A nanobody against an SH2 domain-containing protein

This site asks a binder to cover hydrophobic side chains and pair with exposed backbone while accommodating charges of both signs close by. Burying a charged or polar group costs it its water, so the question is what the binder offers in return. The target is an SH2 domain-containing protein from jawed vertebrates (Gnathostomata), possibly just one domain of it, and the binder is a 123-residue nanobody.

Target sequence: SPIASALPLCGTKELVLTWFVETQASLILHDGRFPTWFHGFISRQEAEDQLRDKTLGNFLIRLSEKAFGYILSYK

Starting nanobody: QVQLVESGGGLAQAGGSLRLSCAASGRTLIYFSVAWFRQPPGKEREFVAAGGPLGGETYYADSVKGRFTISRDNAKNTVYLQMNSLKPEDTAVYYCAASLRFRITKEEYYDYWGQGTQVTVSS

This is the structural model for those sequences.
């Protein structure tokens, strides 16, 4: 549409953020909170830092900045 | 896409209290981690407090534990820092920050920042 062609380019992260907020956040909530294993948009390196002191089998779930979806990070 | 504006700074006496506010616009912060950082005169900016999304887990720097409380009012899209038992070393410019990265206390991981509000504590 003409409106779409006139908009500045949105980064993929902003598209994923909008998708997450509008369609996903309510599905992940448990008792009005995100589960402790869900860490949002943290990077691979941030995830590795978070897991450094954990025992084997510990994990977290994070958002991709590049596509609609979730990434599993584990020790 | 998120604008943050701090207020509530000013002069206080040692032992006194102040409450800082951080009003957000552009997008609700309900799903964001929020944080306060401060920059004392002549020093690097340092972490003060953080709160997880939906009023989740809170974290505090050792220097402020038991004295400062981070909170939020999601209906007003506003983050607060209640500062009690103020000390001269709390003198700093205080900054509000937000991110969709959770459980993070380092400033380089926060995407949105306010302009800062000055807090001055006299002895």
């Amino acid at each position: 549409s003409p409106i779409a062609s006139a908009l500045p380019l949105c980064g993929t992260k902003e598209l994923v953020l909008t998708w997450f907020v509008e369609t996903q956040a309510s599905l992940i909530l448990h008792d009005g909170r995100f589960p402790t294993w869900f860490h949002g948009f943290i990077s691979r390196q941030e995830a590795e830092d978070q897991l450094r002191d954990k025992t084997l089998g510990n994990f977290l779930i994070r958002l991709s900045e590049k596509a609609f979806g979730y990434i599993l990070s584990y020790k | 896409q998120v604008q943050l504006v701090e207020s509530g700074g000013g002069l206080a006496q040692a032992g006194g209290s102040l409450r800082l506010s951080c009003a957000a616009s552009g997008r609700t912060l309900i799903y964001f981690s929020v944080a306060w950082f401060r920059q004392p005169p002549g020093k690097e900016r340092e972490f003060v407090a953080a709160g997880g999304p939906l009023g989740g887990e809170t974290y505090y720097a050792d220097s402020v534990k038991g004295r400062f409380t981070i909170s939020r009012d999601n209906a007003k899209n506003t983050v607060y820092l209640q500062m009690n038992s103020l000390k001269p070393e709390d003198t700093a410019v205080y900054y509000c920050a937000a991110s969709l990265r959770f459980r993070i206390t380092k400033e380089e991981y926060y995407d949105y920042w306010g302009q800062g509000t000055q807090v001055t504590v006299s002895s």

All structures and changes in binding here come from computation, not measurement. Numbering runs sequentially along each chain, with no antibody scheme.

At the start, the binder's CDR1 loop lies against target Glu14, Leu17, Val21, Ala25 and Phe34, and CDR2 meets target Leu29, Arg33 and Phe34. CDR3 follows the target's backbone from His39 to Phe41 and reaches its charged Lys13, Glu46 and Glu65.

Once Arg101Asn is made in CDR3, the binder is predicted to grip the target more tightly than the starting design does. The arginine forms salt bridges with target Glu46 and Glu65 but sits near the positive Lys13. Asparagine stays against target Phe41 and Ile42 and hydrogen bonds to Glu46 and the Phe41 backbone. Relief from repulsion and the new bonds may outweigh the lost bridges and the loss of binder Phe102's backbone bond to target His39. The swap is kept.

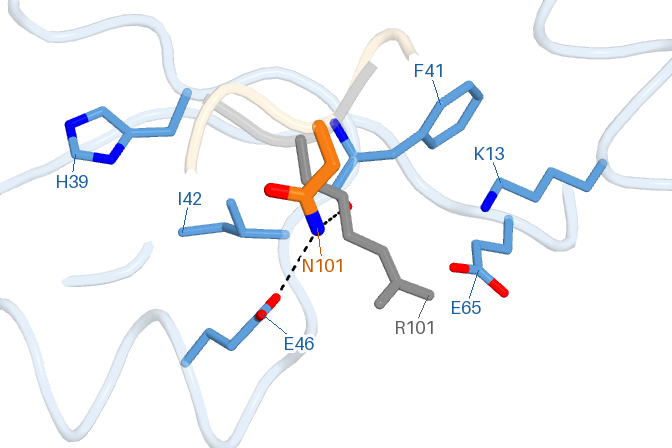
Arg101Asn near target Lys13, Phe41, Glu46 and Glu65, with the old side chain gray, the new one orange and target residues blue. These views use one predicted model apiece and draw its polar contacts as dashes; only those that persist from model to model count as bonds in the text.

The thing to know about Tyr31Phe, Leu100Glu and Tyr109Phe together is that they greatly weaken the predicted interaction. Beforehand, binder Tyr31 rests on target Val21, Ala25 and Phe34, binder Leu100 on target Leu17 and Phe41, and binder Tyr109 on target Glu46. The variant cannot be placed reliably, so its contacts are unknown. A carboxylate in leucine's hydrophobic seat looks costly, but the blame cannot be divided, and all three swaps are dropped.

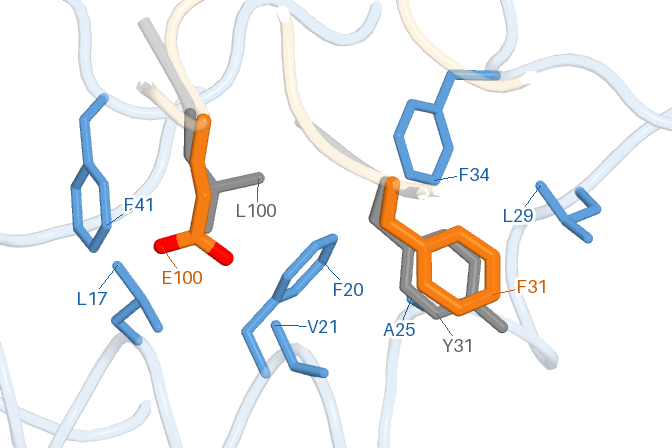
Tyr31Phe and Leu100Glu laid onto the earlier design's pose, near target Leu17, Val21, Phe34 and Phe41.

For binding, Tyr31Gly alone is predicted to be strongly detrimental. Glycine removes the CDR1 ring that covers target Val21, Ala25 and Phe34, and it may loosen the loop as well. No trustworthy complex emerges to test either idea, and tyrosine stays.

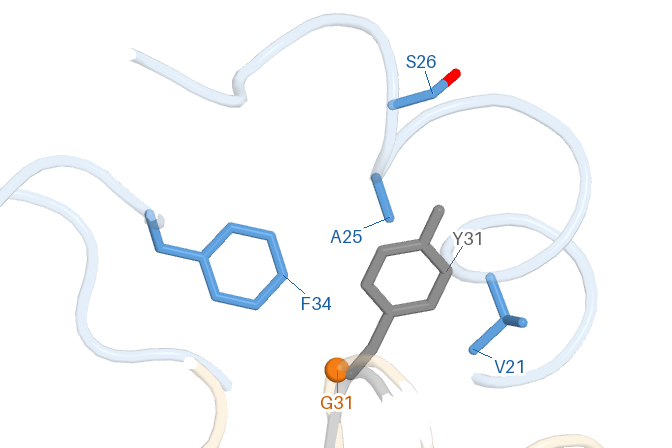
Tyr31Gly laid onto the earlier design's pose, beside target Val21, Ala25, Ser26 and Phe34.

Next is Arg103Leu in CDR3, and its computed effect on binding is favorable. In the best design so far, this arginine touches only target Gln50 and has no salt bridge. Leucine keeps that contact and adds target Ile42 and Glu46, while binder Phe102 regains its backbone bond to target His39. A compact hydrophobic side chain seems to fit better here, even though binder Leu54 lets go of target Leu29. Leu103 is carried forward with Asn101.

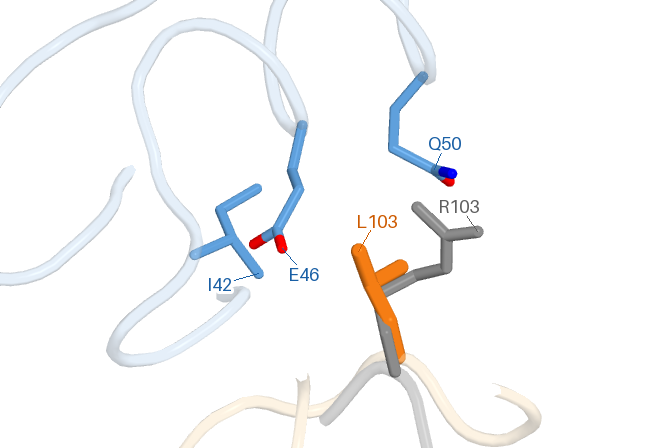
Arg103Leu beside target Ile42, Glu46 and Gln50.

With Phe102Tyr, the binder is expected to hold the target more loosely than the best design so far does. This CDR3 phenylalanine nestles among target Phe34, Phe38, His39 and Gly40. Tyrosine touches only Phe34 and His39 and loses the backbone bond to the latter, suggesting that the extra hydroxyl is awkward in this version of the loop. The swap is set aside.

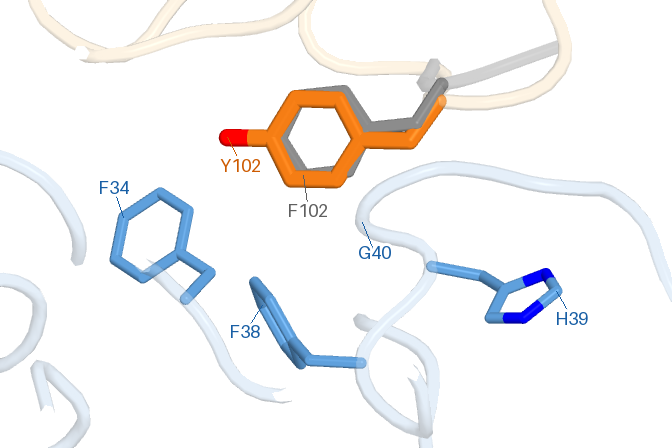
Phe102Tyr among target Phe34, Phe38, His39 and Gly40.

What matters about Tyr31Phe on its own is that it sharply weakens the modelled interaction. Only a hydroxyl is removed from the ring facing target Val21, Ala25 and Phe34, yet the binder has no dependable placement. That hydroxyl shows no hydrogen bond to the target, so the contacts do not explain the loss. Tyr31 is retained, and this swap may have been enough to sink the earlier triple variant.

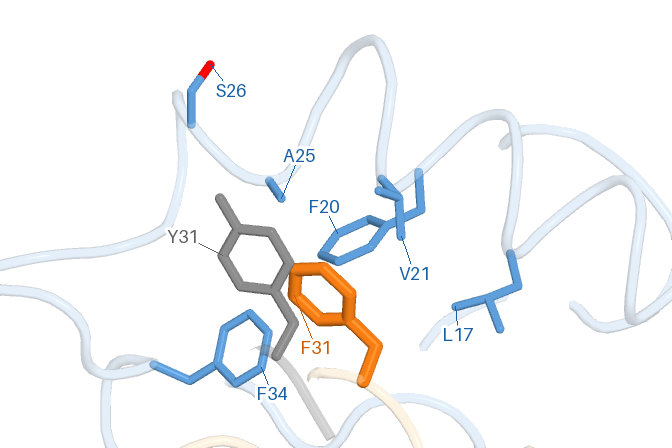
Tyr31Phe near target Val21, Ala25, Ser26 and Phe34.

For predicted binding, Phe32Asn in CDR1 is very harmful. Phenylalanine leans on target Leu17, whereas asparagine finds no lasting partner, and binder Arg27 also loses target Leu17 and Thr18. The ring probably both covers the helix and supports the surrounding loop, so it stays.

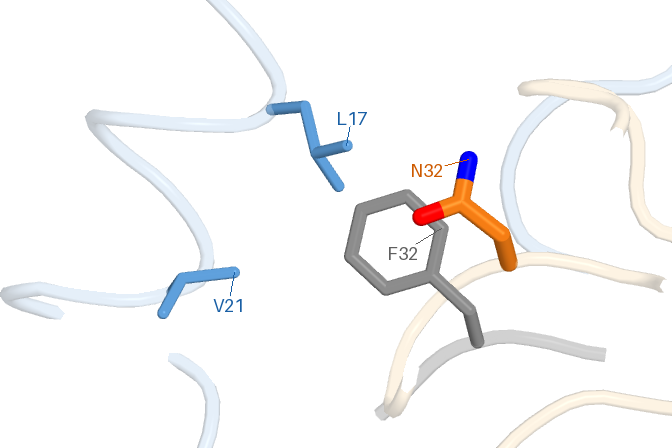
Phe32Asn beside target Leu17 and Val21.

Arg27Pro, Phe32Leu and Leu54Trp come together, with a highly unfavorable effect on computed binding. Proline cannot reproduce binder Arg27's salt bridge to target Glu14, leucine replaces the ring on target Leu17, and tryptophan adds bulk where CDR2 meets target Arg33 and Phe34. Any of these could matter, and there is no credible structure to distinguish them. None is kept.

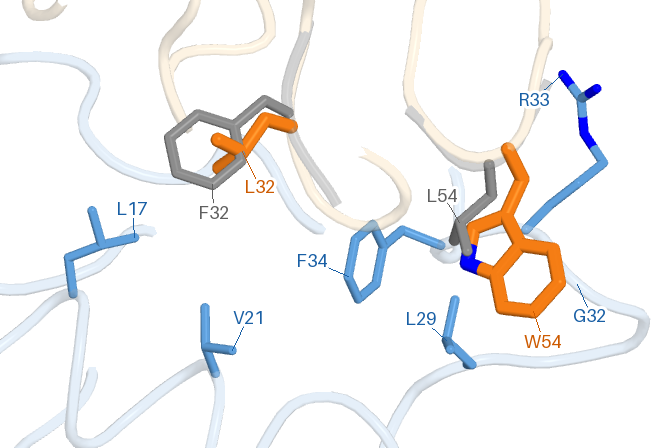
Leu54Trp and Phe32Leu with target Leu17, Val21, Arg33 and Phe34.

Once Phe32Arg is made, the predicted grip is far looser than that of the best design so far. A flexible, charged side chain replaces the ring against target Leu17, and the binder's position becomes uncertain. Together with the asparagine and leucine variants, this suggests a need for a large hydrophobic group, though leucine is never tested alone. Phe32 remains.

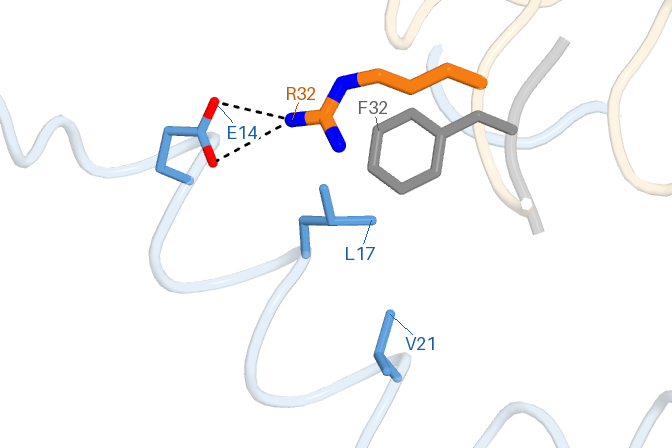
Phe32Arg near target Glu14, Leu17 and Val21.

The point about Asn101Ser, Leu103Tyr and Tyr109Ser is that together they leave the predicted interaction about where it was. Ser101 keeps the bond to the target's Phe41 backbone but gives up asparagine's other contacts. Tyr103 leaves target Ile42 and Glu46 for His39, and its backbone bonds to target Gln50. Ser109 hydrogen bonds to target Glu46, while binder Ile104 moves onto target Ile42 and Glu46. Gains and losses apparently cancel, and the best design so far is unchanged.

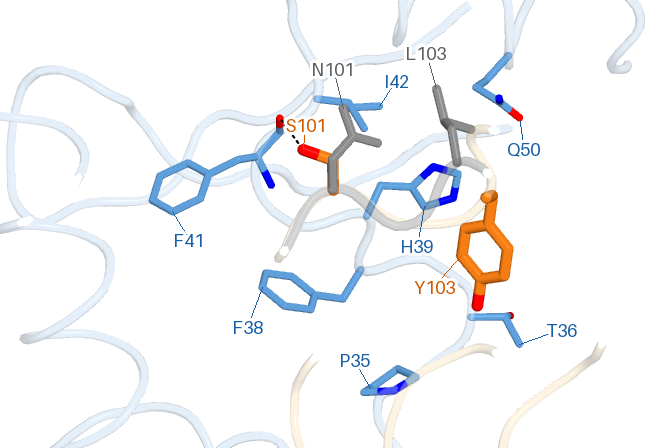
Leu103Tyr and Asn101Ser near target His39, Phe41, Ile42 and Gln50.

For binding, the combination of Asn101Ser, Phe102Tyr and Tyr109Arg is predicted to be greatly beneficial. Where binder Tyr109 merely touches target Glu46, arginine forms salt bridges with Glu46 and Glu65, lies against Phe41 and Ile42, and bonds to the Phe41 backbone. This is much the role of the original binder Arg101, including its proximity to target Lys13. The smaller Ser101 keeps its own bond to that backbone and may make room for the arginine.

Binder Tyr102 now holds the backbone bond to target His39, trading contacts with Phe34, Phe38 and Gly40 for Gln50. Elsewhere, binder Arg27 gains a bridge to target Glu22, and binder Tyr31 reaches target Ser26 and Leu29. It is tempting to credit Arg109, but no variant isolates it. All three swaps go forward, including one that was unfavorable alone.

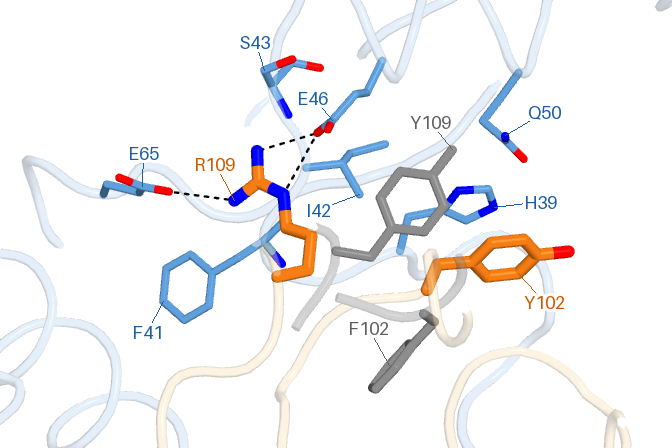
Phe102Tyr and Tyr109Arg with target His39, Phe41, Glu46, Gln50 and Glu65.

Then come Arg27Ile, Lys106His and Tyr112Leu, whose joint effect on modelled binding is strongly unfavorable. Ile27 touches target Leu17 and Val21 but loses the bond to Thr18 and the bridge to Glu22. His106 forfeits lysine's bridge to target Glu46, and Leu112 stays on target Leu9 and Leu17 without tyrosine's bond to Glu14. The binder also shifts. Hydrophobic contact seems a poor substitute for these polar links as a group, and the variant is discarded.

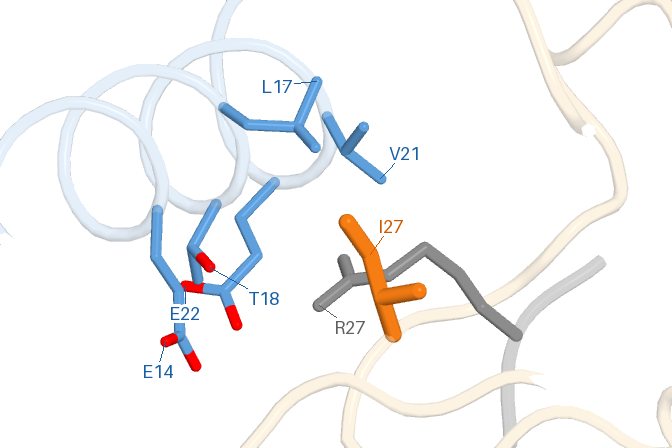
Arg27Ile beside target Leu17, Thr18, Val21 and Glu22.

After Asp111Asn, the binder is expected to hold on far more weakly than the best design so far. This CDR3 aspartate touches target Leu9 and forms a salt bridge with target Lys13. Asparagine is similar in size but neutral, and it yields no reliable complex, which points to the charge. Aspartate is kept.

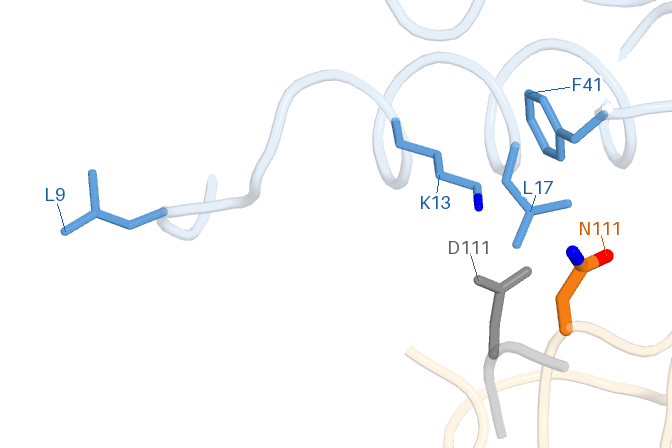
Asp111Asn near target Leu9, Lys13, Leu17 and Phe41.

The thing to know about Asp111Ala is that it weakens the predicted interaction severely. Alanine makes no persistent target contact, and the binder moves, separating its Arg27 from target Glu22 and its Tyr31 from target Ser26 and Phe34. Both replacements fit the idea that the carboxylate anchors this end of CDR3, and this one is dropped too.

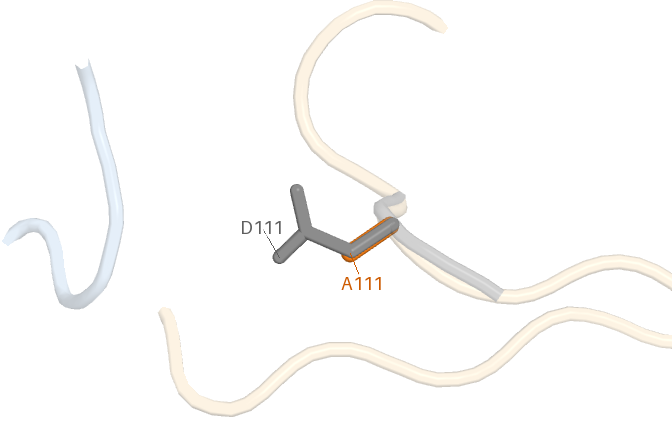
Asp111Ala, with the old binder laid onto the new pose and no target residue close enough to draw.

For computed binding, restoring the starting residues through Tyr102Phe, Leu103Arg and Arg109Tyr is highly detrimental. Phe102 recovers target Phe34, Phe38 and Gly40, and Arg103 leaves target Ile42 and Glu46 for Thr36 and His39. Tyr109 touches target Ile42 and Glu46 and bonds to Ser43, but cannot replace arginine's salt bridges. Their loss is a plausible cause, though inseparable from the other swaps, and none is adopted.

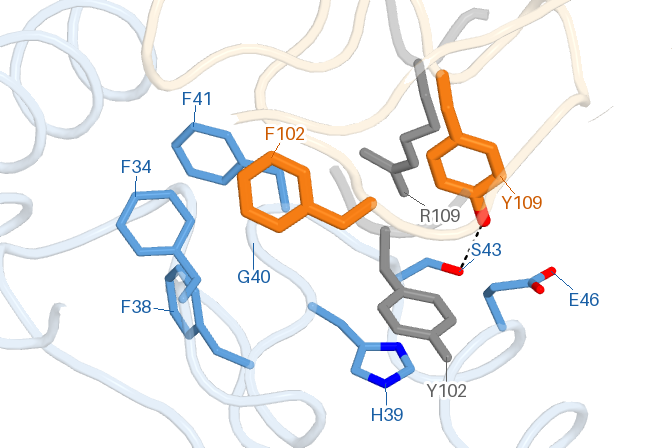
Arg109Tyr and Tyr102Phe with target Phe34, His39, Phe41, Ser43 and Glu46.

Tyr112Arg, at the end of CDR3, has a very unfavorable predicted effect on binding. Arginine turns the hydrogen bond with target Glu14 into a salt bridge but abandons target Leu9 and Leu17, and CDR2 loses contacts with target Phe34 and Phe38. The new charge pair apparently cannot repay the loss of the ring, so tyrosine stays.

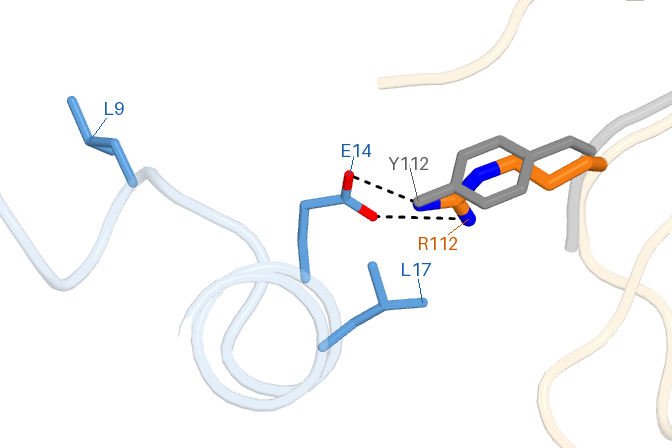
Tyr112Arg beside target Leu9, Glu14 and Leu17.

The best design overall differs from the start by Arg101Ser, Phe102Tyr, Arg103Leu and Tyr109Arg, all in CDR3. It is predicted to bind far better than the starting nanobody, and its interface is modelled with confidence.

Final sequence: QVQLVESGGGLAQAGGSLRLSCAASGRTLIYFSVAWFRQPPGKEREFVAAGGPLGGETYYADSVKGRFTISRDNAKNTVYLQMNSLKPEDTAVYYCAASLSYLITKEERYDYWGQGTQVTVSS

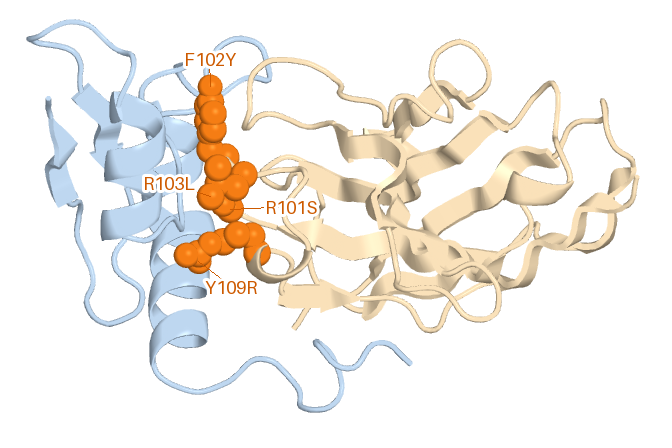
The whole final complex, with the target pale blue, the binder pale orange and the side chains that differ from the start as orange spheres.

The predictions favor a binder that covers the target's hydrophobic surface with rings: Tyr31 over target Val21, Ala25 and Phe34, Phe32 over target Leu17 and Val21, and Tyr112 over target Leu9 and Leu17. In the best model, binder Pro53, Leu100 and Tyr102 also pair backbone to backbone with target Phe34, Phe41 and His39, respectively. Leucine suits binder position 103, beside target Ile42.

Around that core, they favor matched charges: binder Asp111 at target Lys13, and binder Arg109 at target Glu46 and Glu65, accompanied by Ser101 and Tyr102. Binder Arg27 and Lys106 add salt bridges, though their support comes only from combined swaps. The predictions argue against neutralizing Asp111, putting polar side chains at position 32, trading the ring at 112 for a charge, or treating tyrosine and phenylalanine as interchangeable at 31 or 102.